The binder covers a helical face of the B12-binding N-terminal domain of human methionine synthase, a surface where nonpolar side chains lie beside charged ones.

Target sequence: QTDEWRNGPVEERLEYALVKGIEKHIIEDTEEARLNQKKYPRPLNIIEGPLMNGMKIVGDLFGAGKMFLPQVIKSARVMKKAVGHLIPFMEKEREETR

The binder is a 122-residue nanobody that starts as: EVQLVESGGGLVQAGGSLRLFCAASGFTLSDHIVAWLRQAPGKRREWVAMIIVLDRTYYADSVKDRFTISRDNAKNTVSLQMNSLKPEDTAIYFCAAFDDEDDDDADDDAHWGQGTQVTVSS

Predicted complex (target, then binder):
Amino acid sequence: QTDEWRNGPVEERLEYALVKGIEKHIIEDTEEARLNQKKYPRPLNIIEGPLMNGMKIVGDLFGAGKMFLPQVIKSARVMKKAVGHLIPFMEKEREETR
Amino acid sequence: EVQLVESGGGLVQAGGSLRLFCAASGFTLSDHIVAWLRQAPGKRREWVAMIIVLDRTYYADSVKDRFTISRDNAKNTVSLQMNSLKPEDTAIYFCAAFDDEDDDDADDDAHWGQGTQVTVSS
């Protein structure tokens, strides 16, 4: 049961990992999403889509007092790691459109 | 040599505004998750606001729409603009900076300030 979330679509796995603060797969899953250019033609689409969706859930729980600071920090670190993986591709995209 | 110092606290009447500042020396604040927390007398320390990667911001429901956290990387500071202050906002306000990388340590690698008092009178 604890591993069933790995069977879902990549966007649901990304959102789950953000909410639960799970770093183990975040780079692999972010890269999987990036390679699906039909759904995510730009790296920014992954950030504004599943990554932001996951962090909205975190933010709502945090704001309601249902998630404590240590867990939120783990979620924020997972987000940073995912974004960090995408930044080089975003910079390459920007240079190519100059 | 590493320091995190809060400032801007004081006494203000209900409905008023204050701007708190959190200034770092000895390290770069832009590399950190930064949060404001507060502690009222006799109560647990509670979080107030947080700023993370890409300057995304998050707020406790009790301060949402009244408080704004922002980052100034050129000054190595984070600030908290507090509007429409209420007596229940009276507390010592702390900023904390958390390393944005997991070092596999059991410790929470956080830098904490000493706090700044905010008192909202009715």

All structures are predicted, and each verdict on binding is calculated from the modelled interface rather than measured. Numbering runs sequentially along each chain, not by an antibody scheme. Substitutions are always in the binder, and each candidate is compared with the current lead, initially the starting design.

## Candidate 1

D31->G in CDR1 accompanies F98->E and D109->I in CDR3. F98 rests against target L69 and I73, while neither aspartate has a steady partner. Computed binding holds level. In a shifted pose, E98 forms salt bridges with target R77 and K80, and I109 covers L69, P70 and I73, perhaps compensating for the missing ring.

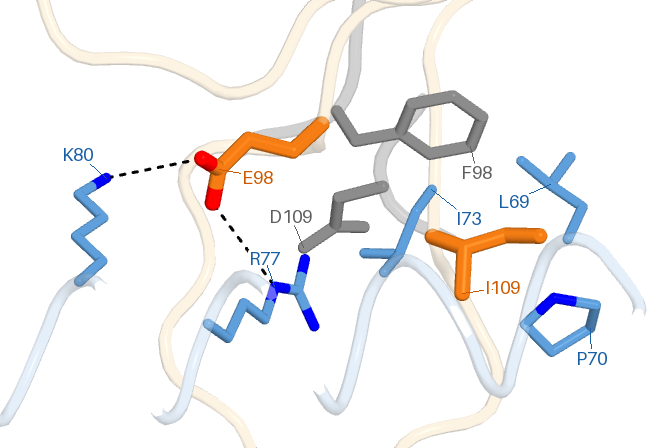
F98->E and D109->I near target L69, I73, R77 and K80, with old side chains gray, new ones orange and target residues blue. Dashes in these pictures mark polar contacts in a single prediction; the discussion ignores those that don't recur across predictions.

## Candidate 2

D100->Y replaces a CDR3 aspartate that pairs with target K80. Computed binding goes up, making this the current lead. Y100 lies against target A76, R77 and K80, and that broader contact probably outweighs the lost salt bridge.

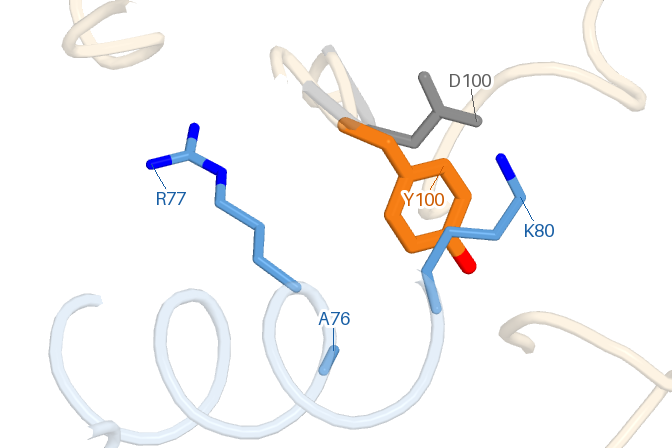
D100->Y beside target A76, R77 and K80.

## Candidate 3

I52->F in CDR2 joins F98->E and D99->A. I52 touches target A76, F98 touches L69 and I73, and D99 has a backbone hydrogen bond to R77. Computed binding goes down sharply. No reliable pose emerges, so contacts cannot explain the loss.

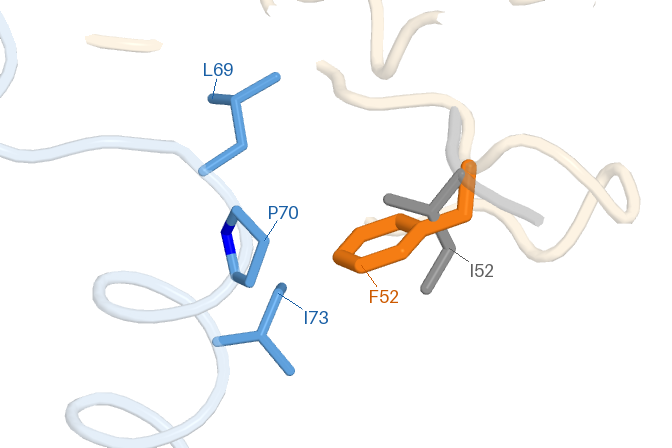
I52->F, with the old binder overlaid on the new pose, near target L69, P70 and I73.

## Candidate 4

I33->F, M50->Y, I52->Y and R56->Y bring rings into CDR1 and CDR2. Beforehand, I33 meets target I73 and A76, M50 meets F62 and V72, I52 meets A76, and R56 meets M52. Computed binding is essentially unchanged. F33 adds target L69 and V72, and Y56 hydrogen-bonds to E48, but the pose moves and binder D61 loses its backbone bond to target G63. Gains and losses may cancel.

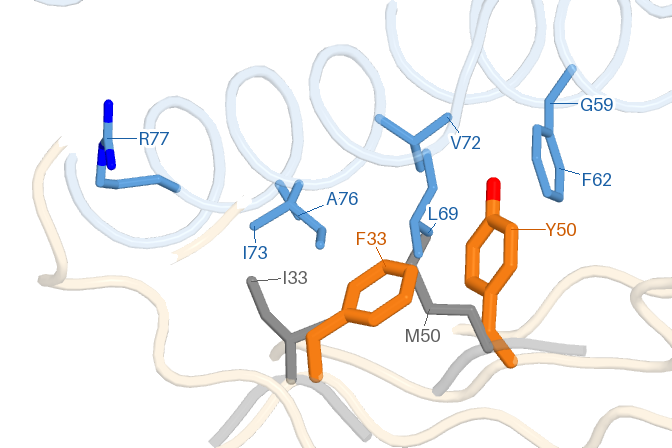
I33->F and M50->Y near target F62, L69, V72, I73 and A76.

## Candidate 5

I33->L and Y58->N are combined with F98->E and D109->I. I33 contacts target I73 and A76, Y58 contacts M55 and G59, and F98 contacts L69 and I73; D109 has no stable partner. Computed binding goes up by a large margin, and all four substitutions carry forward.

The binder resettles, with L33 on target V72 and A76 and N58 hydrogen-bonded to the backbone of M55. E98 pairs with target R77 and K80, while I109 spans P70, I73, K74 and R77. An acid suits this basic patch, but both CDR3 substitutions also appear in candidate 1 without benefit, so the gain seems to depend on the combination.

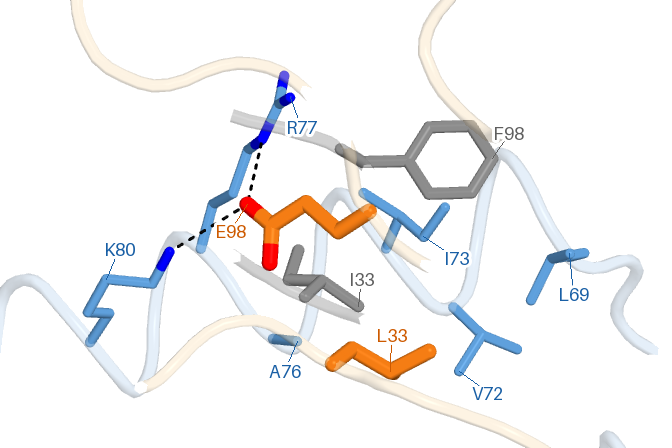
I33->L and F98->E near target V72, I73, A76, R77 and K80.

## Candidate 6

The substitutions are D31->G, D99->A and Y100->D. In the current lead, D31 forms a salt bridge with target K80, whereas D99 and Y100 no longer hold steady contacts. Computed binding goes up, and this candidate takes the lead. A99 makes a backbone hydrogen bond to target R77, and binder E101 gains a salt bridge to the same arginine. A better-seated CDR3 may be responsible, though no single substitution can be credited.

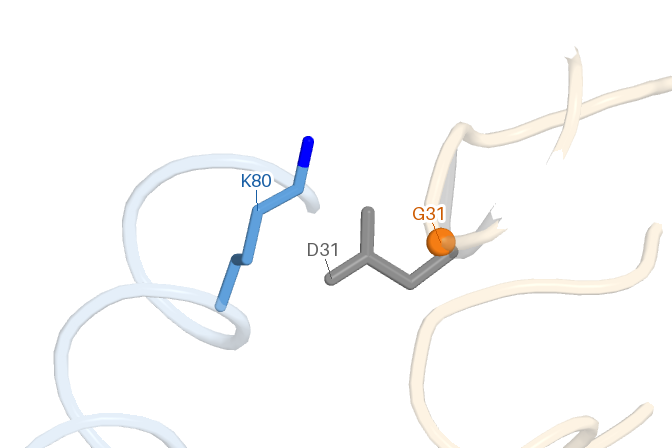
D31->G beside target K80.

## Candidate 7

D100->Y returns, now replacing an aspartate that only grazes target R77. This time computed binding goes down. The tyrosine also scarcely reaches R77, and binder E101 loses its salt bridge there. Tyrosine apparently helps only when the pose gives it a surface to lie on, as in candidate 2.

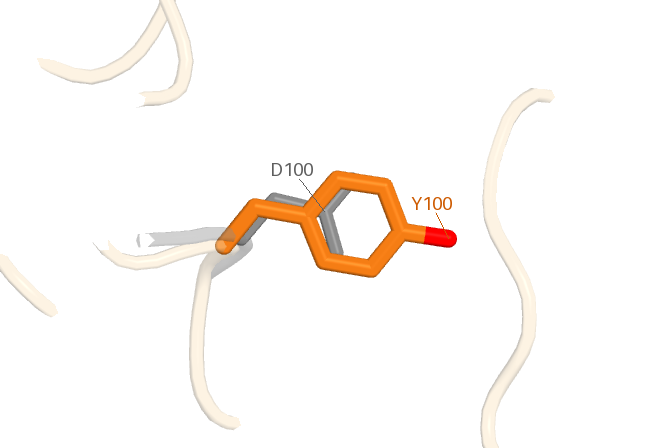
D100->Y, with no target residue near enough to draw.

## Candidate 8

I52->W, L54->W, N58->F and A99->Y all add bulk. I52 sits on target M55 and L54 on I47 and V83; N58 skims M52, M55 and K56, and A99 has its backbone bond to R77. Computed binding goes down steeply. The tryptophans find contacts, but the pose shifts, binder V53 leaves target K80 and V83, and Y99 lacks the backbone bond. Crowding is a plausible cause.

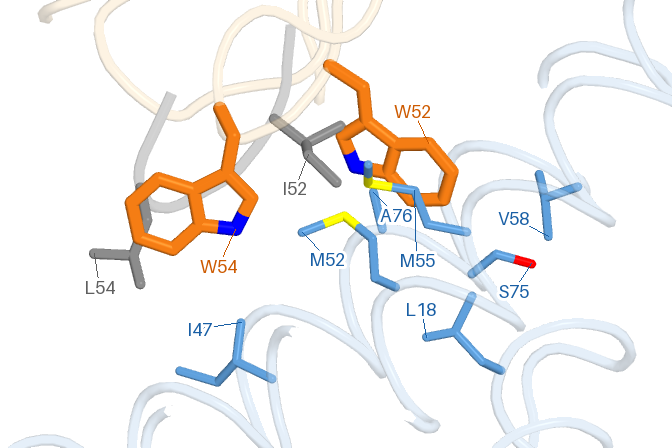
I52->W and L54->W near target I47, M52, M55, V58, S75 and A76.

## Candidate 9

H32->W, R56->H and E101->K alter all three loops. H32 brushes target K80, R56 pairs with E48 and touches M52, and E101 pairs with R77. Computed binding goes far down. W32 reaches target K80 and V83 in an altered pose, but both salt bridges disappear. Their loss, with a lysine now beside target R77, probably contributes.

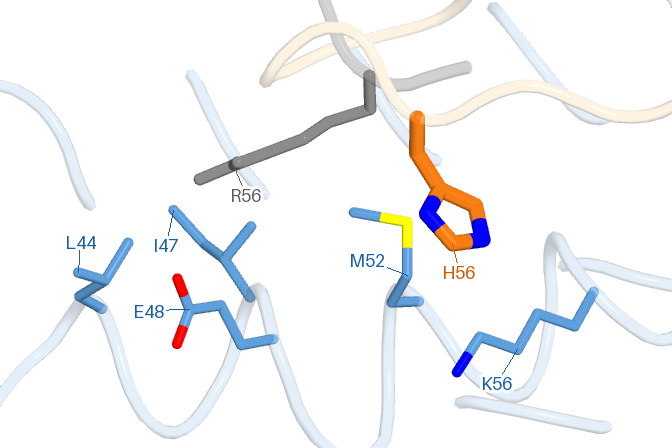
R56->H near target E48, M52 and K56.

## Candidate 10

This candidate carries H32->R, L33->F, I52->L and I109->D. H32 grazes target K80, L33 touches V72 and A76, I52 touches M55, and I109 covers P70, I73, K74 and R77. Computed binding stays about level. D109 keeps only target I73, a loss perhaps offset by F33 adding L69 and I73 and L52 adding M52.

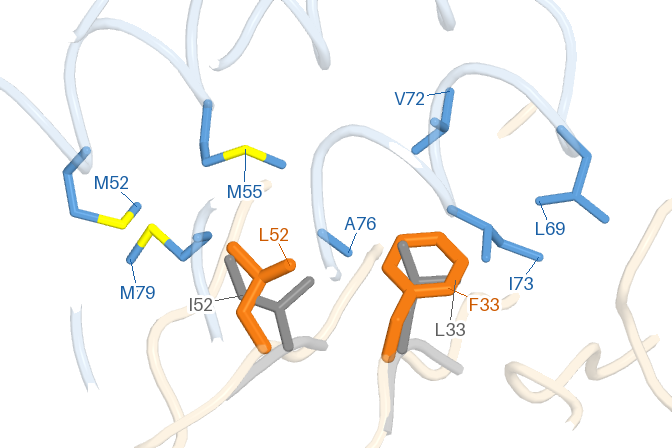
L33->F and I52->L near target M52, M55, L69, V72, I73 and A76.

## Candidate 11

H32->K, L33->F, I52->Y and N58->Y come together. L33 rests on target V72 and A76 and I52 on M55, while H32 and N58 make only glancing contacts. Here computed binding goes down a long way. Y58 hydrogen-bonds to target D60, but binder W47 loses target G59 and G63, and M50 loses F62. The added bulk may lift these neighbours away, although tyrosine at 58 is accommodated in the starting pose.

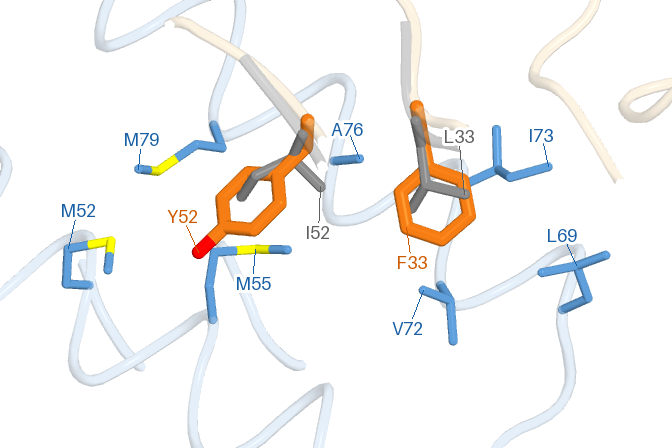
L33->F and I52->Y near target M55, L69, V72, I73, A76 and M79.

## Candidate 12

I52->Y alone replaces the isoleucine lying on target M55. Computed binding hardly moves. Y52 extends to target M52 and M79, while binder I109 loses P70 and I73, suggesting an even trade. This substitution alone therefore does not explain candidate 11.

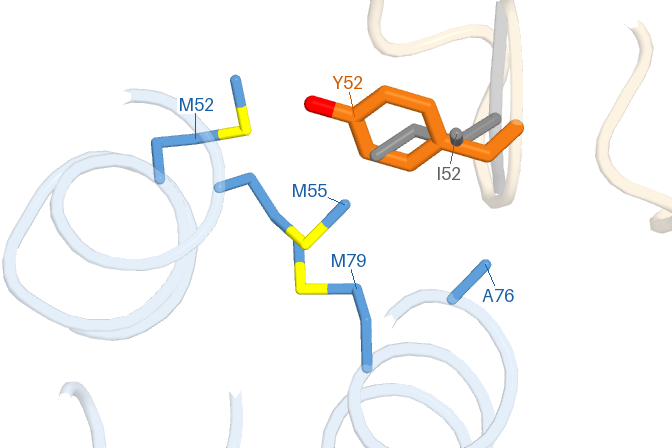
I52->Y among target M52, M55, A76 and M79.

## Candidate 13

L33->F enlarges the side chain facing target V72 and A76. There is no clear change in computed binding. F33 adds target L69 and I73, but binder M50 loses F62 and V72, so the ring seems merely to redistribute the packing.

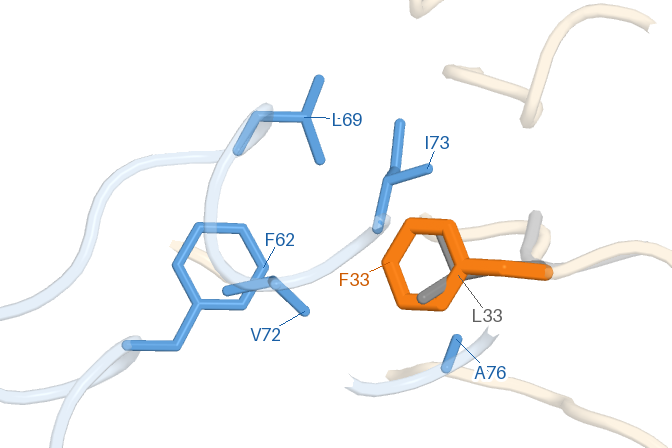
L33->F near target F62, L69, V72, I73 and A76.

## Candidate 14

G31->E puts an acid where glycine just brushes target K80. Computed binding remains much the same. E31 also makes only marginal contact with K80, which probably leaves its charge little to contribute.

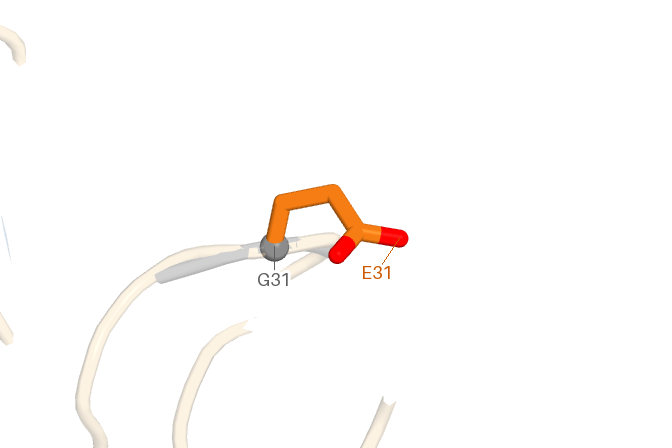
G31->E, with no target residue within drawing range.

## Candidate 15

L33->M, E101->D and I109->W replace residues that respectively touch target V72 and A76, pair with R77, and cover P70, I73, K74 and R77. Computed binding goes down. M33 adds target L69, but D101 has a backbone bond to R77 instead of the salt bridge, and W109 hardly reaches I73. The acid may be too short and the ring too large.

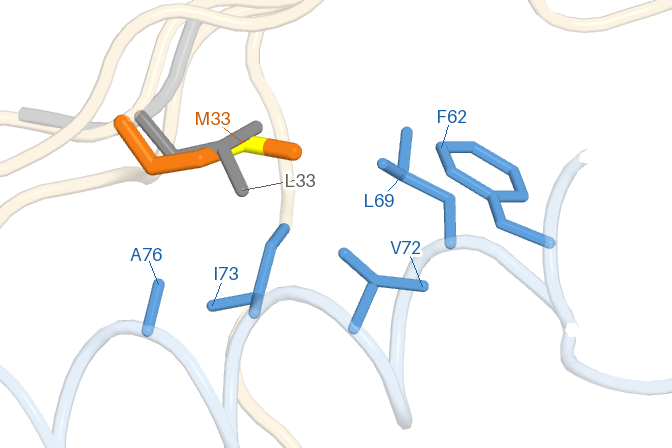
L33->M near target L69, V72 and A76.

## Candidate 16

G31->D restores the starting residue where glycine lightly touches target K80. Computed binding holds steady. D31 does form a salt bridge with K80, but such a pair may gain little over contact with water, and binder M50 loses target F62.

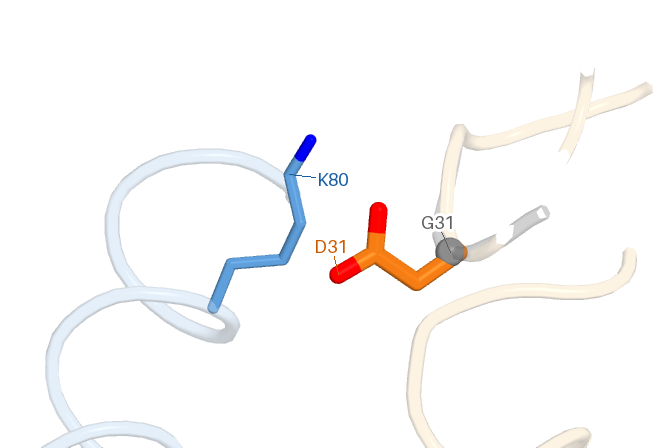
G31->D beside target K80.

## Candidate 17

N58->T changes a residue that skims target M52, M55 and K56. With it, computed binding goes down. T58 makes the same faint contacts, so the cause is probably indirect: binder M50 leaves target F62 and V72 for M55. Candidate 13 tolerates the same two losses, however, so the explanation is incomplete.

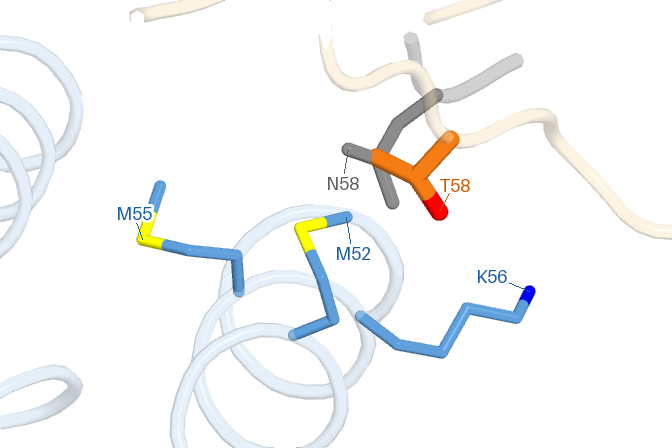
N58->T near target M52, M55 and K56.

## Candidate 18

R56->M removes the arginine that pairs with target E48 and leans on M52. Computed binding is about the same. M56 lies against target I47, M52 and M79, and this nonpolar contact appears to stand in for the salt bridge.

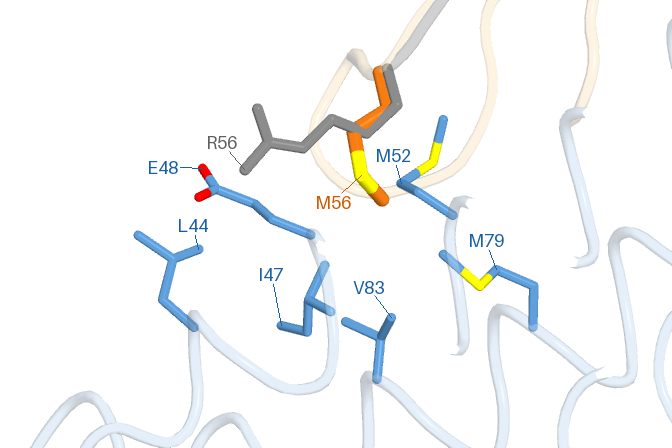
R56->M near target I47, E48, M52 and M79.

## Candidate 19

G31->W, V53->S and A99->R are made together. G31 grazes target K80, V53 rests on K80 and V83, and A99 has a backbone bond to R77. Computed binding goes down. W31 reaches target V83 and I87, but S53 loses V83, and R99 keeps the backbone bond while bringing positive charge near R77. Either of the latter changes could be costly.

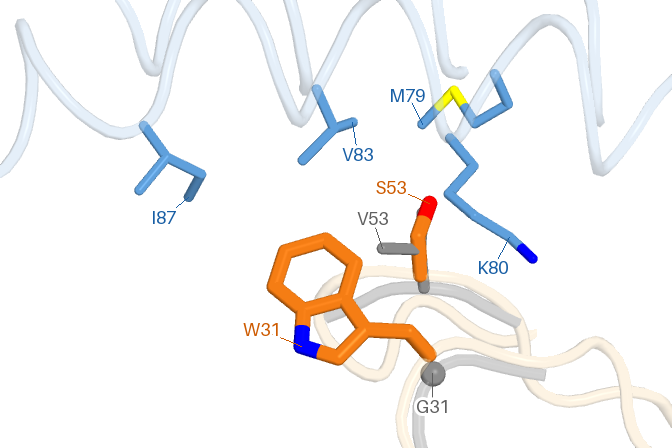
V53->S and G31->W near target M79, K80, V83 and I87.

## What the predictions favor

The best design overall is candidate 6, with computed binding far above the start and a confidently predicted interface. Its net substitutions are D31->G, I33->L, Y58->N, F98->E, D99->A and D109->I.

Final sequence: EVQLVESGGGLVQAGGSLRLFCAASGFTLSGHLVAWLRQAPGKRREWVAMIIVLDRTNYADSVKDRFTISRDNAKNTVSLQMNSLKPEDTAIYFCAAEADEDDDDADDIAHWGQGTQVTVSS

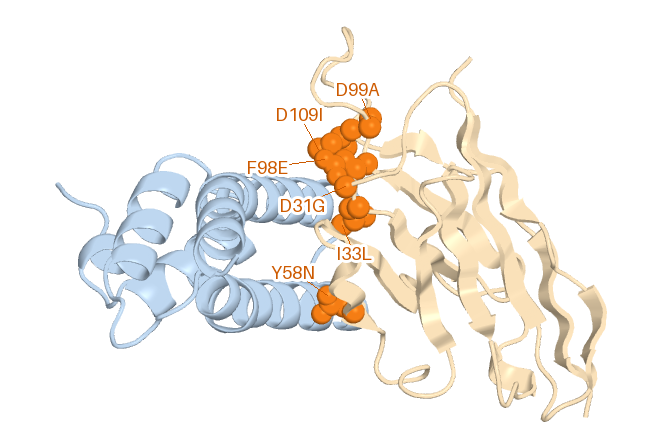
The final complex, with the target pale blue, the binder pale orange and side chains that differ from the start as orange spheres.

The predictions favor a nonpolar core with acids along one side. Binder framework residues L37, W47 and W112 cover target G59, F62, G63 and L69. Medium-sized hydrophobic side chains at binder positions 33, 50, 52, 53, 54 and 109 fit against the helices. E98 and E101 meet the basic patch of target R77 and K80, supported by a backbone bond from the small A99, and asparagine is preferred to threonine at binder position 58.

There is some latitude: binder position 31 accepts glycine or an acid, 33 phenylalanine, 52 tyrosine and 56 methionine, all without predicted gain. Tyrosine at 100 is favored only in a pose that lets it pack. Judging from grouped substitutions, the models disfavor several bulky additions around CDR2 that include a ring at 58, positive charge near target R77, a shorter acid at 101 together with tryptophan at 109, and changes that pull position 53 off target V83.